A phenylalanine on a helix is the landmark of this site on an NAD(P)-dependent oxidoreductase from Hyphomicrobiales, and several side chains of the starting nanobody gather around its ring. Every structure and effect here comes from a model's assessment of the predicted interface, and none is measured.

Target sequence: MKIALVGATGKAGSRVLQELLGRRHTVTAIVRHPENVPAHERVTAKGTDGSQASLADAMKDHDAVVSSVRFVDLAPEVLVPAVQASGVKRYVVVGGAGSLLHPDGVQEVDHPDFPDFAKPNSRRGGDLLDLLKATTDLDWTFISPPRAFIAGERTGQFRYGKDHMLLTAEGKPTSISFEDFALALADEIEMPRYVRQRFTIGY

Starting nanobody: EVQLVESGGGLVQTGDSLRLSCAASGSILSKYPIAWFRQAPGKQRELVARVSSGGGTSYADFAKVRFTISRDTAKQTVYLQMSSLRPEDTAVYYCAVLYGADDYWGQGTQVTVSS

A model of the two together, with the target as the first chain:
């Protein structure tokens, strides 16, 4: 497949890039600093200033758009219209955990022990999910990581959930590696299961 | 509300050992992964080591043998024990709380290793 990847040099984005290339997809890496994109025969690096016009132009003529960005650095109100203007229908998002529900029905971002430093970005991630739900012209998927989303191993062994956070046997929020998250995202690109839905993954 | 205060940096000689401390506010250690990063002049920050909320650890390749991350949950403190220090270990060392795309950073502590 031919995939436009926004944020290809970020933490999760670099692992998404690696997984897609390992599966022999062709990737346009849309980044602010294209000189930082690893050289590969299936990668085209494109610079962006983050404007809707620049993003939409870089996204054109792809089978899917994937974004892996901080939502305070690239606003949902720029990103979603850019995807719409590109004409690409399939949009898969490296989402946030903040809109996942605890067992008591409270969102992660609103839970008493949610860290203040993460609230601005986490709320903007929830705004992106709400914007996607309001669209009628995108085949979107929003993939929420669990609370602990860190570099690790590509194991292929993890659970799927929907709107509720996955919990350990001890009842605590679970984790996922960037590598296994990238695996789940690439699987969703190749065999869509959650079109116009949010899902989550975790150990 | 979240606070991370690094300490224990300084000027040391090649081959020396040094222990860095990261004092964390609240009950952060039981909820989030905590990591040490370092940034040498003109270079990007790089991971050194991290400890999960459950106590599991992992290390960058350069740190596996010479550095040990540990924690004291009673004191809400994470440590980085560094041994066999080399001039290339000269950097500002930062403690961080990891939350997906959002990391919270301390102000850092300077480590300088003279030849």
């Amino acid at each position: 497949m031919k995939i436009a990847l926004v944020g290809a040099t970020g933490k999760a984005g670099s692992r998404v890039l690696q997984e897609l290339l390992g599966r022999r997809h062709t990737v346009t890496a849309i980044v602010r600093h294209p000189e930082n994109v690893p050289a590969h025969e299936r990668v085209t690096a494109k610079g962006t200033d983050g404007s809707q016009a620049s993003l939409a132009d870089a996204m054109k003529d792809h089978d899917a758009v994937v974004s892996s960005v901080r939502f305070v650095d690239l606003a949902p109100e720029v990103l979603v219209p850019a995807v719409q203007a590109s004409g690409v229908k399939r949009y898969v998002v490296v989402g946030g955990a903040g809109s996942l529900l605890h067992p008591d029905g409270v969102q992660e971002v609103d839970h008493p022990d949610f860290p203040d430093f993460a609230k601005p970005n986490s709320r903007r991630g929830g705004d992106l999910l709400d914007l996607l739900k309001a669209t009628t012209d995108l085949d979107w998927t929003f993939i929420s990581p669990p609370r602990a989303f860190i570099a690790g191993e590509r194991t292929g062994q993890f659970r799927y959930g929907k709107d509720h956070m996955l919990l350990t046997a001890e009842g605590k929020p679970t984790s996922i590696s960037f590598e296994d998250f990238a695996l789940a995202l690439a699987d969703e690109i190749e065999m869509p299961r959650y079109v116009r839905q949010r899902f989550t993954i975790g150990y | 509300e979240v606070q991370l205060v690094e300490s224990g940096g300084g000027l040391v000689q090649t081959g020396d050992s040094l222990r860095l401390s990261c004092a964390a506010s609240g009950s952060i250690l039981s909820k989030y992964p905590i990591a040490w990063f370092r940034q040498a002049p003109g270079k990007q920050r790089e991971l050194v080591a991290r400890v999960s909320s459950g106590g599991g650890t992992s290390y960058a390749d350069f740190a596996k043998v010479r550095f040990t991350i540990s924690r004291d949950t009673a004191k809400q403190t994470v440590y980085l024990q560094m041994s066999s220090l080399r001039p290339e270990d000269t950097a500002v060392y930062y403690c961080a709380v990891l939350y997906g795309a959002d990391d919270y950073w301390g102000q850092g502590t300077q480590v300088t290793v003279s030849s």

Numbering runs sequentially along each chain, with no antibody scheme. The landmark is the target's Phe117. The binder's CDR3 lies against it and reaches the target's Lys11, Arg70 and Glu108, while CDR1 meets Asp113 and Pro115, and CDR2 meets Ile150. Each candidate is made from and compared with the current lead, initially this nanobody.

## Candidate 1: Y32F/G100E

Y32F/G100E gives higher predicted affinity and becomes the current lead. In CDR3, Gly100 only grazes the target, whereas Glu100 packs against its Gly96, Ala97 and Pro145 and hydrogen-bonds to the Ala97 backbone. The main chains of Glu100 and the target's Arg147 also pair up. In CDR1, Phe32 still rests on the target's Pro115 and Arg147 but loses the tyrosine's hydrogen bond to the Asp113 backbone. Filling the space beside glycine plausibly explains the gain, though neither change is tested alone.

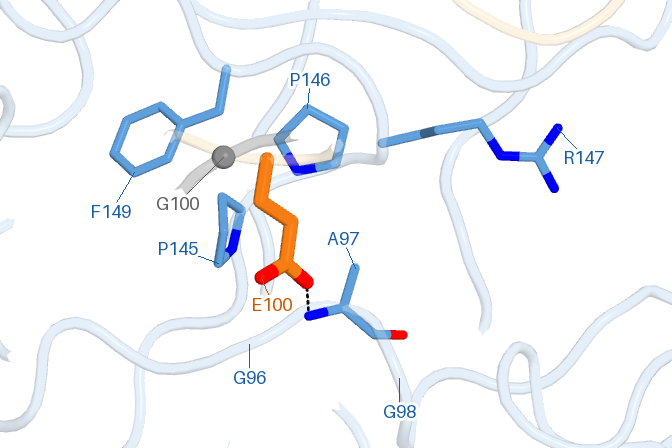
G100E near the target's Gly96, Ala97, Pro145 and Arg147, with the old side chain gray, the new one orange and target residues blue. In every panel, a dashed line is a polar contact in that particular model; the text goes by what most predictions agree on, which may be fewer bonds.

## Candidate 2: Y99R/Y104K

With Y99R/Y104K, predicted affinity is far lower. In the current lead, Tyr99 hydrogen-bonds to the target's Glu108 and packs against Phe114, Ala118 and Arg147, while Tyr104 covers Phe117 and Ala118. Flexible, positive side chains probably substitute poorly for rings on this largely nonpolar patch, but the model cannot place the candidate reliably.

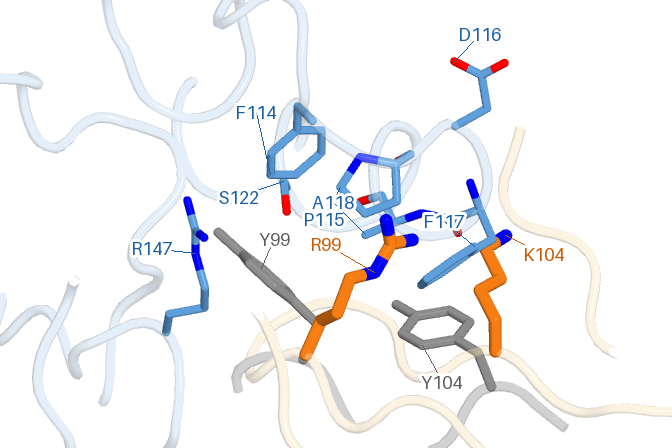
Y99R/Y104K laid onto the earlier design's pose, near the target's Phe114, Phe117 and Arg147.

## Candidate 3: Y99V/Y104V

Y99V/Y104V also lowers predicted affinity sharply, and leaves the binding position uncertain. Valine is nonpolar, but too short to span the space from the target's Phe114 to Glu108, and it has no hydroxyl. Hydrophobicity alone seems insufficient for at least one of these positions.

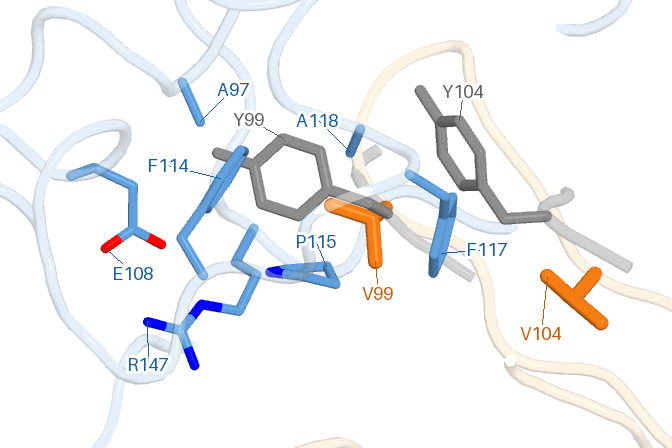
Y99V/Y104V beside the target's Glu108, Phe114 and Phe117.

## Candidate 4: K31R/S52T

Predicted affinity is about the same for K31R/S52T, so the current lead stays. Lys31 forms a salt bridge with the target's Asp113 and a main-chain hydrogen bond to Arg147. Arg31 instead packs on Asp113 and bonds to its backbone, apparently an even trade. Neither serine nor threonine at binder position 52 makes steady contact.

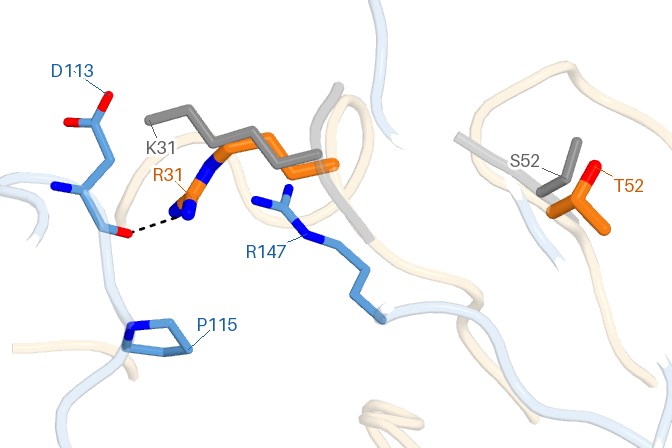
K31R/S52T with the target's Asp113, Pro115 and Arg147.

## Candidate 5: E100D/D103P

E100D/D103P brings a large fall in predicted affinity, with no dependable pose. Aspartate keeps the charge of Glu100 but may fall short of the target's Ala97 backbone. Proline removes the salt bridge from Asp103 to the target's Lys11 and constrains CDR3. Either could be responsible.

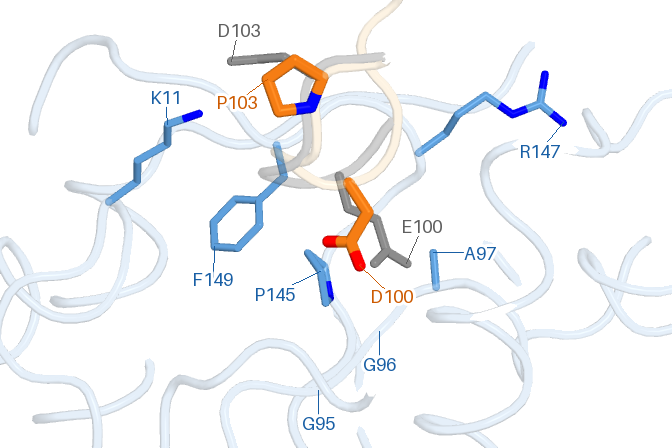
E100D/D103P near the target's Lys11, Ala97 and Arg147.

## Candidate 6: R50K/S53D

R50K/S53D leaves predicted affinity essentially unchanged and is not kept. Arg50 packs on the target's Ile150 and Ser53 brushes Lys172, but neither replacement holds a steady contact. The binder's Pro33 also leaves the target's Ala148. These contacts appear to contribute little.

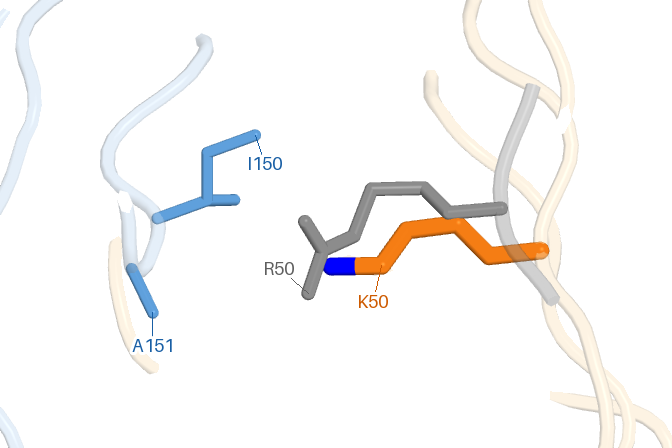
R50K beside the target's Ile150 and Ala151.

## Candidate 7: P33L/Y104S

Predicted affinity is higher with P33L/Y104S, which becomes the current lead. Pro33 sits on the target's Ala148, while the longer Leu33 reaches Ile150, a good nonpolar partner. Ser104 still touches the target's Phe117 but gives up Ala118, and the binder's Tyr99 gains packing on Pro115 and Phe117. The credit cannot be divided, but position 104 evidently needs no ring, which points toward Tyr99 as the costly loss in candidates 2 and 3.

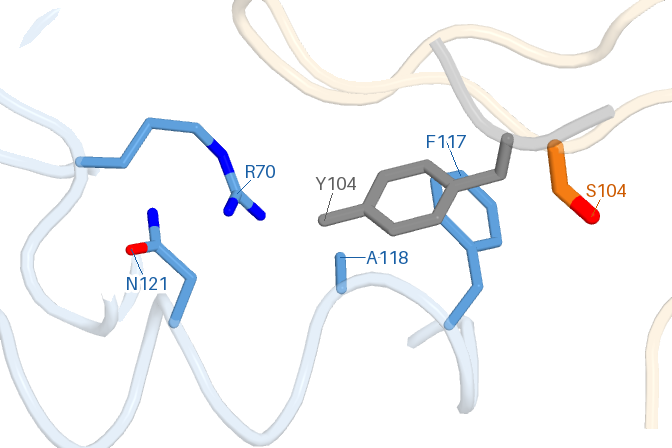
Y104S near the target's Phe117, Ala118 and Asn121.

## Candidate 8: F32W/D102L

For F32W/D102L, predicted affinity is much lower. Trp32 keeps the contacts of Phe32, adds the target's Asp113 and Phe114, and hydrogen-bonds to the Asp113 backbone. Leu102 trades the aspartate's salt bridge with the target's Arg70 for packing on Ala118 and Asn121, and the binder's Val2 loses Pro115. These contacts do not readily explain so large a drop; touching more of the target need not mean fitting it better.

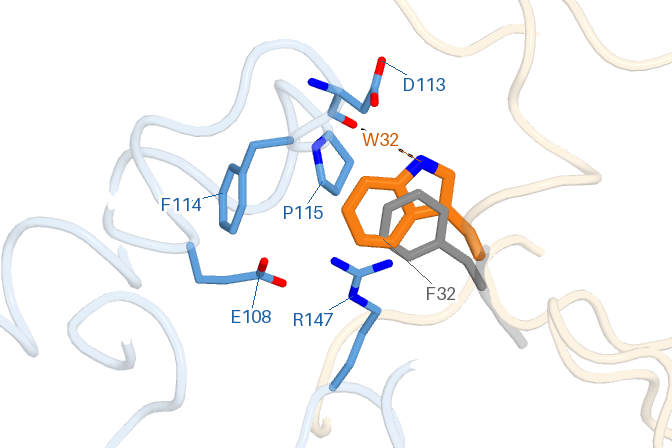
F32W with the target's Asp113, Phe114, Pro115 and Arg147.

## Candidate 9: E100I/D103M

E100I/D103M sends predicted affinity far lower, and no trustworthy pose emerges. Asp103 now only skims the target's Lys11 and Phe117, so the loss of Glu100 is the likelier cause. Isoleucine's branched, nonpolar side chain cannot accept a hydrogen bond from the target's Ala97 backbone.

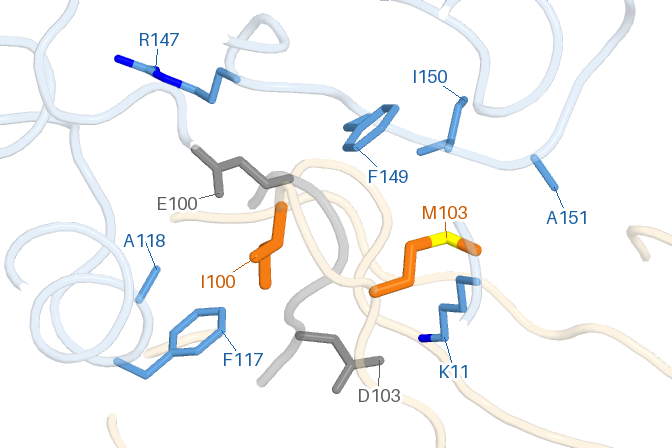
E100I/D103M near the target's Lys11, Arg147 and Phe149.

## Candidate 10: F32H/Y99P

Predicted affinity drops steeply with F32H/Y99P, and the placement is unclear. Histidine offers a more polar ring where Phe32 meets the target's Pro115. Proline removes Tyr99's broad packing and its bond to the target's Glu108, and may also distort the loop.

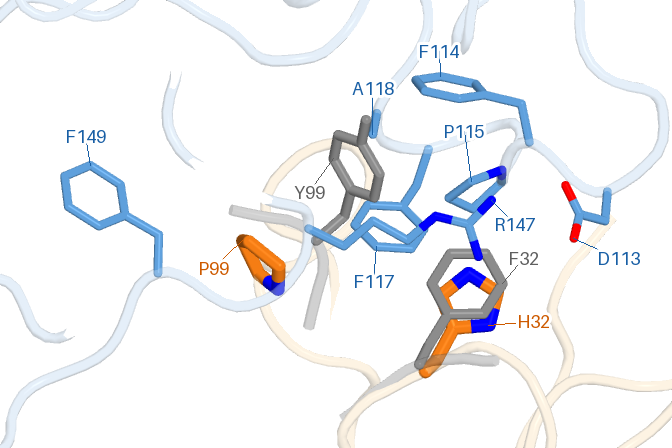
F32H/Y99P laid onto the earlier design's pose, by the target's Pro115, Phe117 and Arg147.

## Candidate 11: S53N/S104P

S53N/S104P has much lower predicted affinity and no reliable pose. Ser53 is barely in reach of the target's Lys172 and Pro173, and Ser104 contacts only Phe117, so lost contacts explain little. One possibility is that proline disrupts the backbone at the base of CDR3.

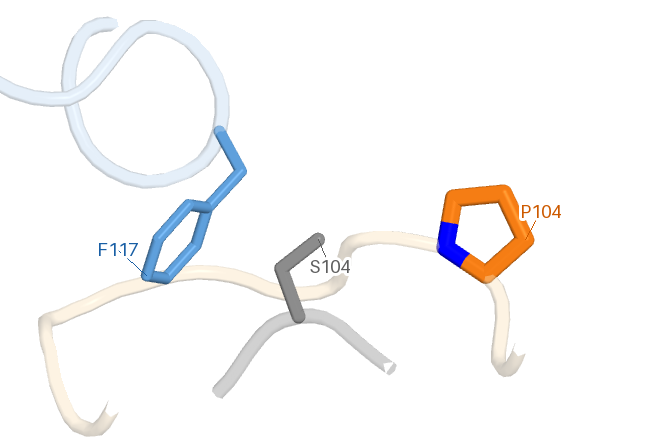
S104P laid onto the earlier design's pose, beside the target's Phe117.

## Candidate 12: S53A/D102M

S53A/D102M raises predicted affinity and takes over as the current lead. Met102 gives up the salt bridge to the target's Arg70 and lies along Phe117, Ala118 and Asn121. Ala53 scarcely touches the target's Pro173, so methionine is the probable, though not isolated, source of the gain. Losing that salt bridge therefore seems insufficient to explain candidate 8. Unbranched methionine reaches Phe117 where leucine does not, although Trp32 clouds that comparison.

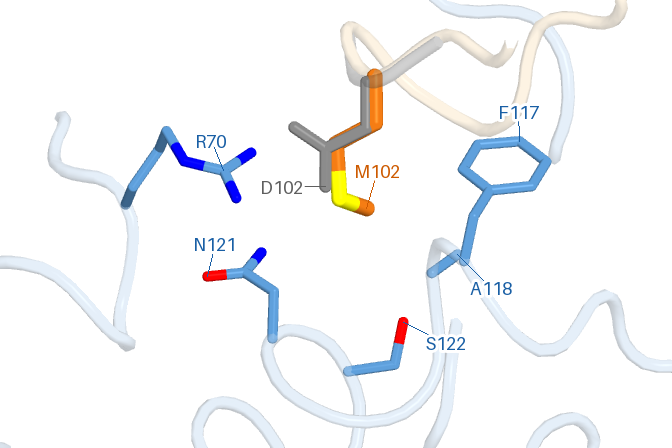
D102M with the target's Arg70, Phe117, Ala118 and Asn121.

## Candidate 13: A101E/D103G

Predicted affinity holds roughly level with A101E/D103G, and the current lead stands. Ala101 packs on the target's Phe178 and bonds through its backbone to Lys11. Glu101 keeps Phe178, adds Phe149 and bonds to the target's Ala12 backbone instead. Gly103, like the aspartate, hardly touches the target. That side chain seems dispensable, which strengthens the suspicion on position 100 in candidates 5 and 9.

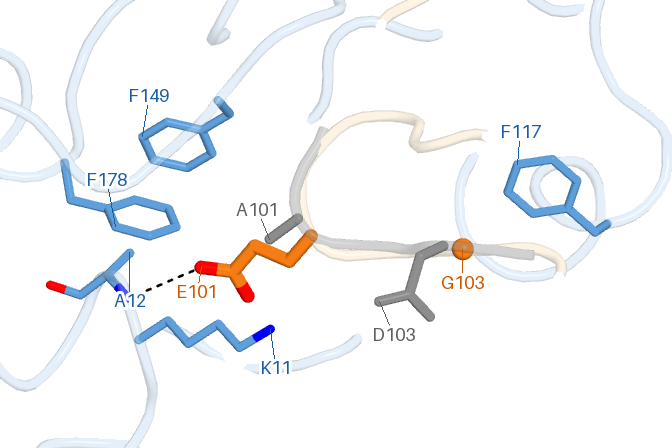
A101E/D103G near the target's Lys11, Ala12, Phe149 and Phe178.

## Candidate 14: Y99P/D103N

With Y99P/D103N, predicted affinity is far lower and the pose is unresolved. Asparagine is a mild change at a position with only faint contact. The likelier cause is again the removal of Tyr99 from between the target's Glu108, Phe117 and Arg147.

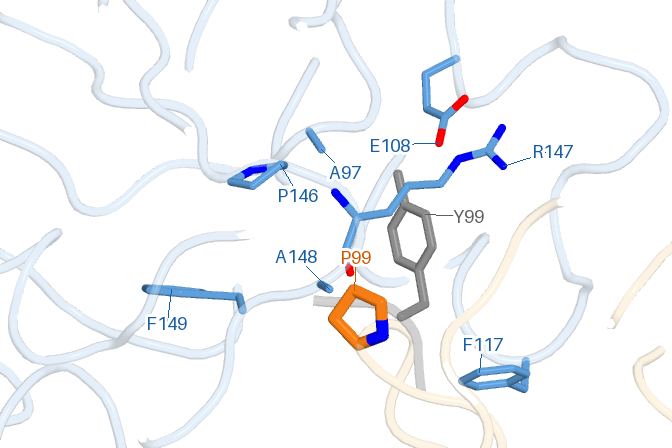
Y99P laid onto the earlier design's pose, near the target's Glu108, Phe117 and Arg147.

## Candidate 15: Y99I/S104I

Y99I/S104I yields much lower predicted affinity, without a credible placement. Isoleucine at 99 supplies neither a flat ring nor a hydroxyl for the target's Glu108. At 104, its branching might also fit less well than serine against the target's Phe117.

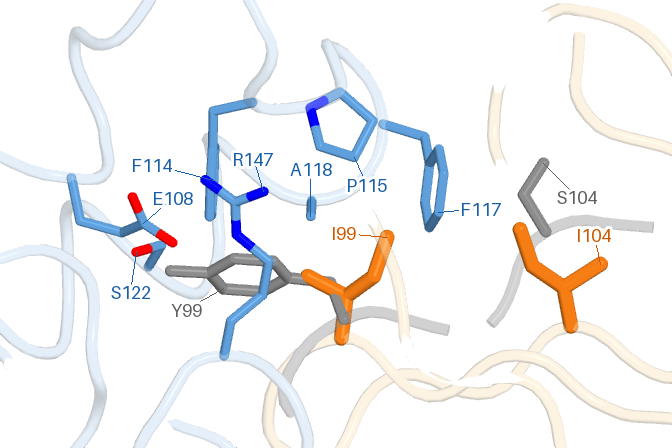
Y99I/S104I beside the target's Glu108, Phe114 and Phe117.

## What the target wants

The best design is candidate 12, carrying Y32F/P33L/S53A/G100E/D102M/Y104S. Its predicted affinity is far higher than that of the start, though the modelled interface is only moderately confident.

Final nanobody: EVQLVESGGGLVQTGDSLRLSCAASGSILSKFLIAWFRQAPGKQRELVARVSAGGGTSYADFAKVRFTISRDTAKQTVYLQMSSLRPEDTAVYYCAVLYEAMDSWGQGTQVTVSS

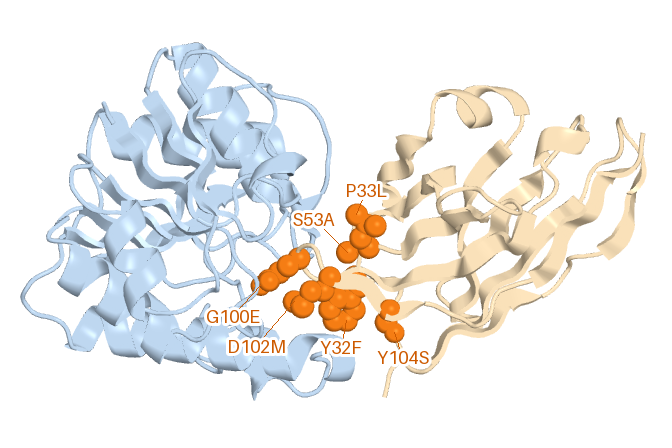
The final complex, with the target pale blue, the binder pale orange and side chains that differ from the start as orange spheres.

The predictions favor an interface centered on CDR3. Binder position 99 suits tyrosine, with its ring among the target's Phe114, Pro115, Phe117 and Arg147 and its hydroxyl at Glu108. Position 100 suits glutamate, long and polar enough to bond to the target's Ala97 backbone. A flexible, nonpolar methionine at 102 and a small serine at 104 help surround Phe117. In CDR1, the predictions favor phenylalanine at 32 against the target's Pro115 and leucine at 33 against Ala148 and Ile150.

Binder positions 31, 50, 52, 101 and 103 tolerate some variation, and the salt bridges to the target's Lys11 and Arg70 appear expendable. The predictions argue against replacing Tyr99 or Glu100, putting proline into CDR3, or combining Trp32 with Leu102. Because every change comes paired with another, each single-position preference remains an inference.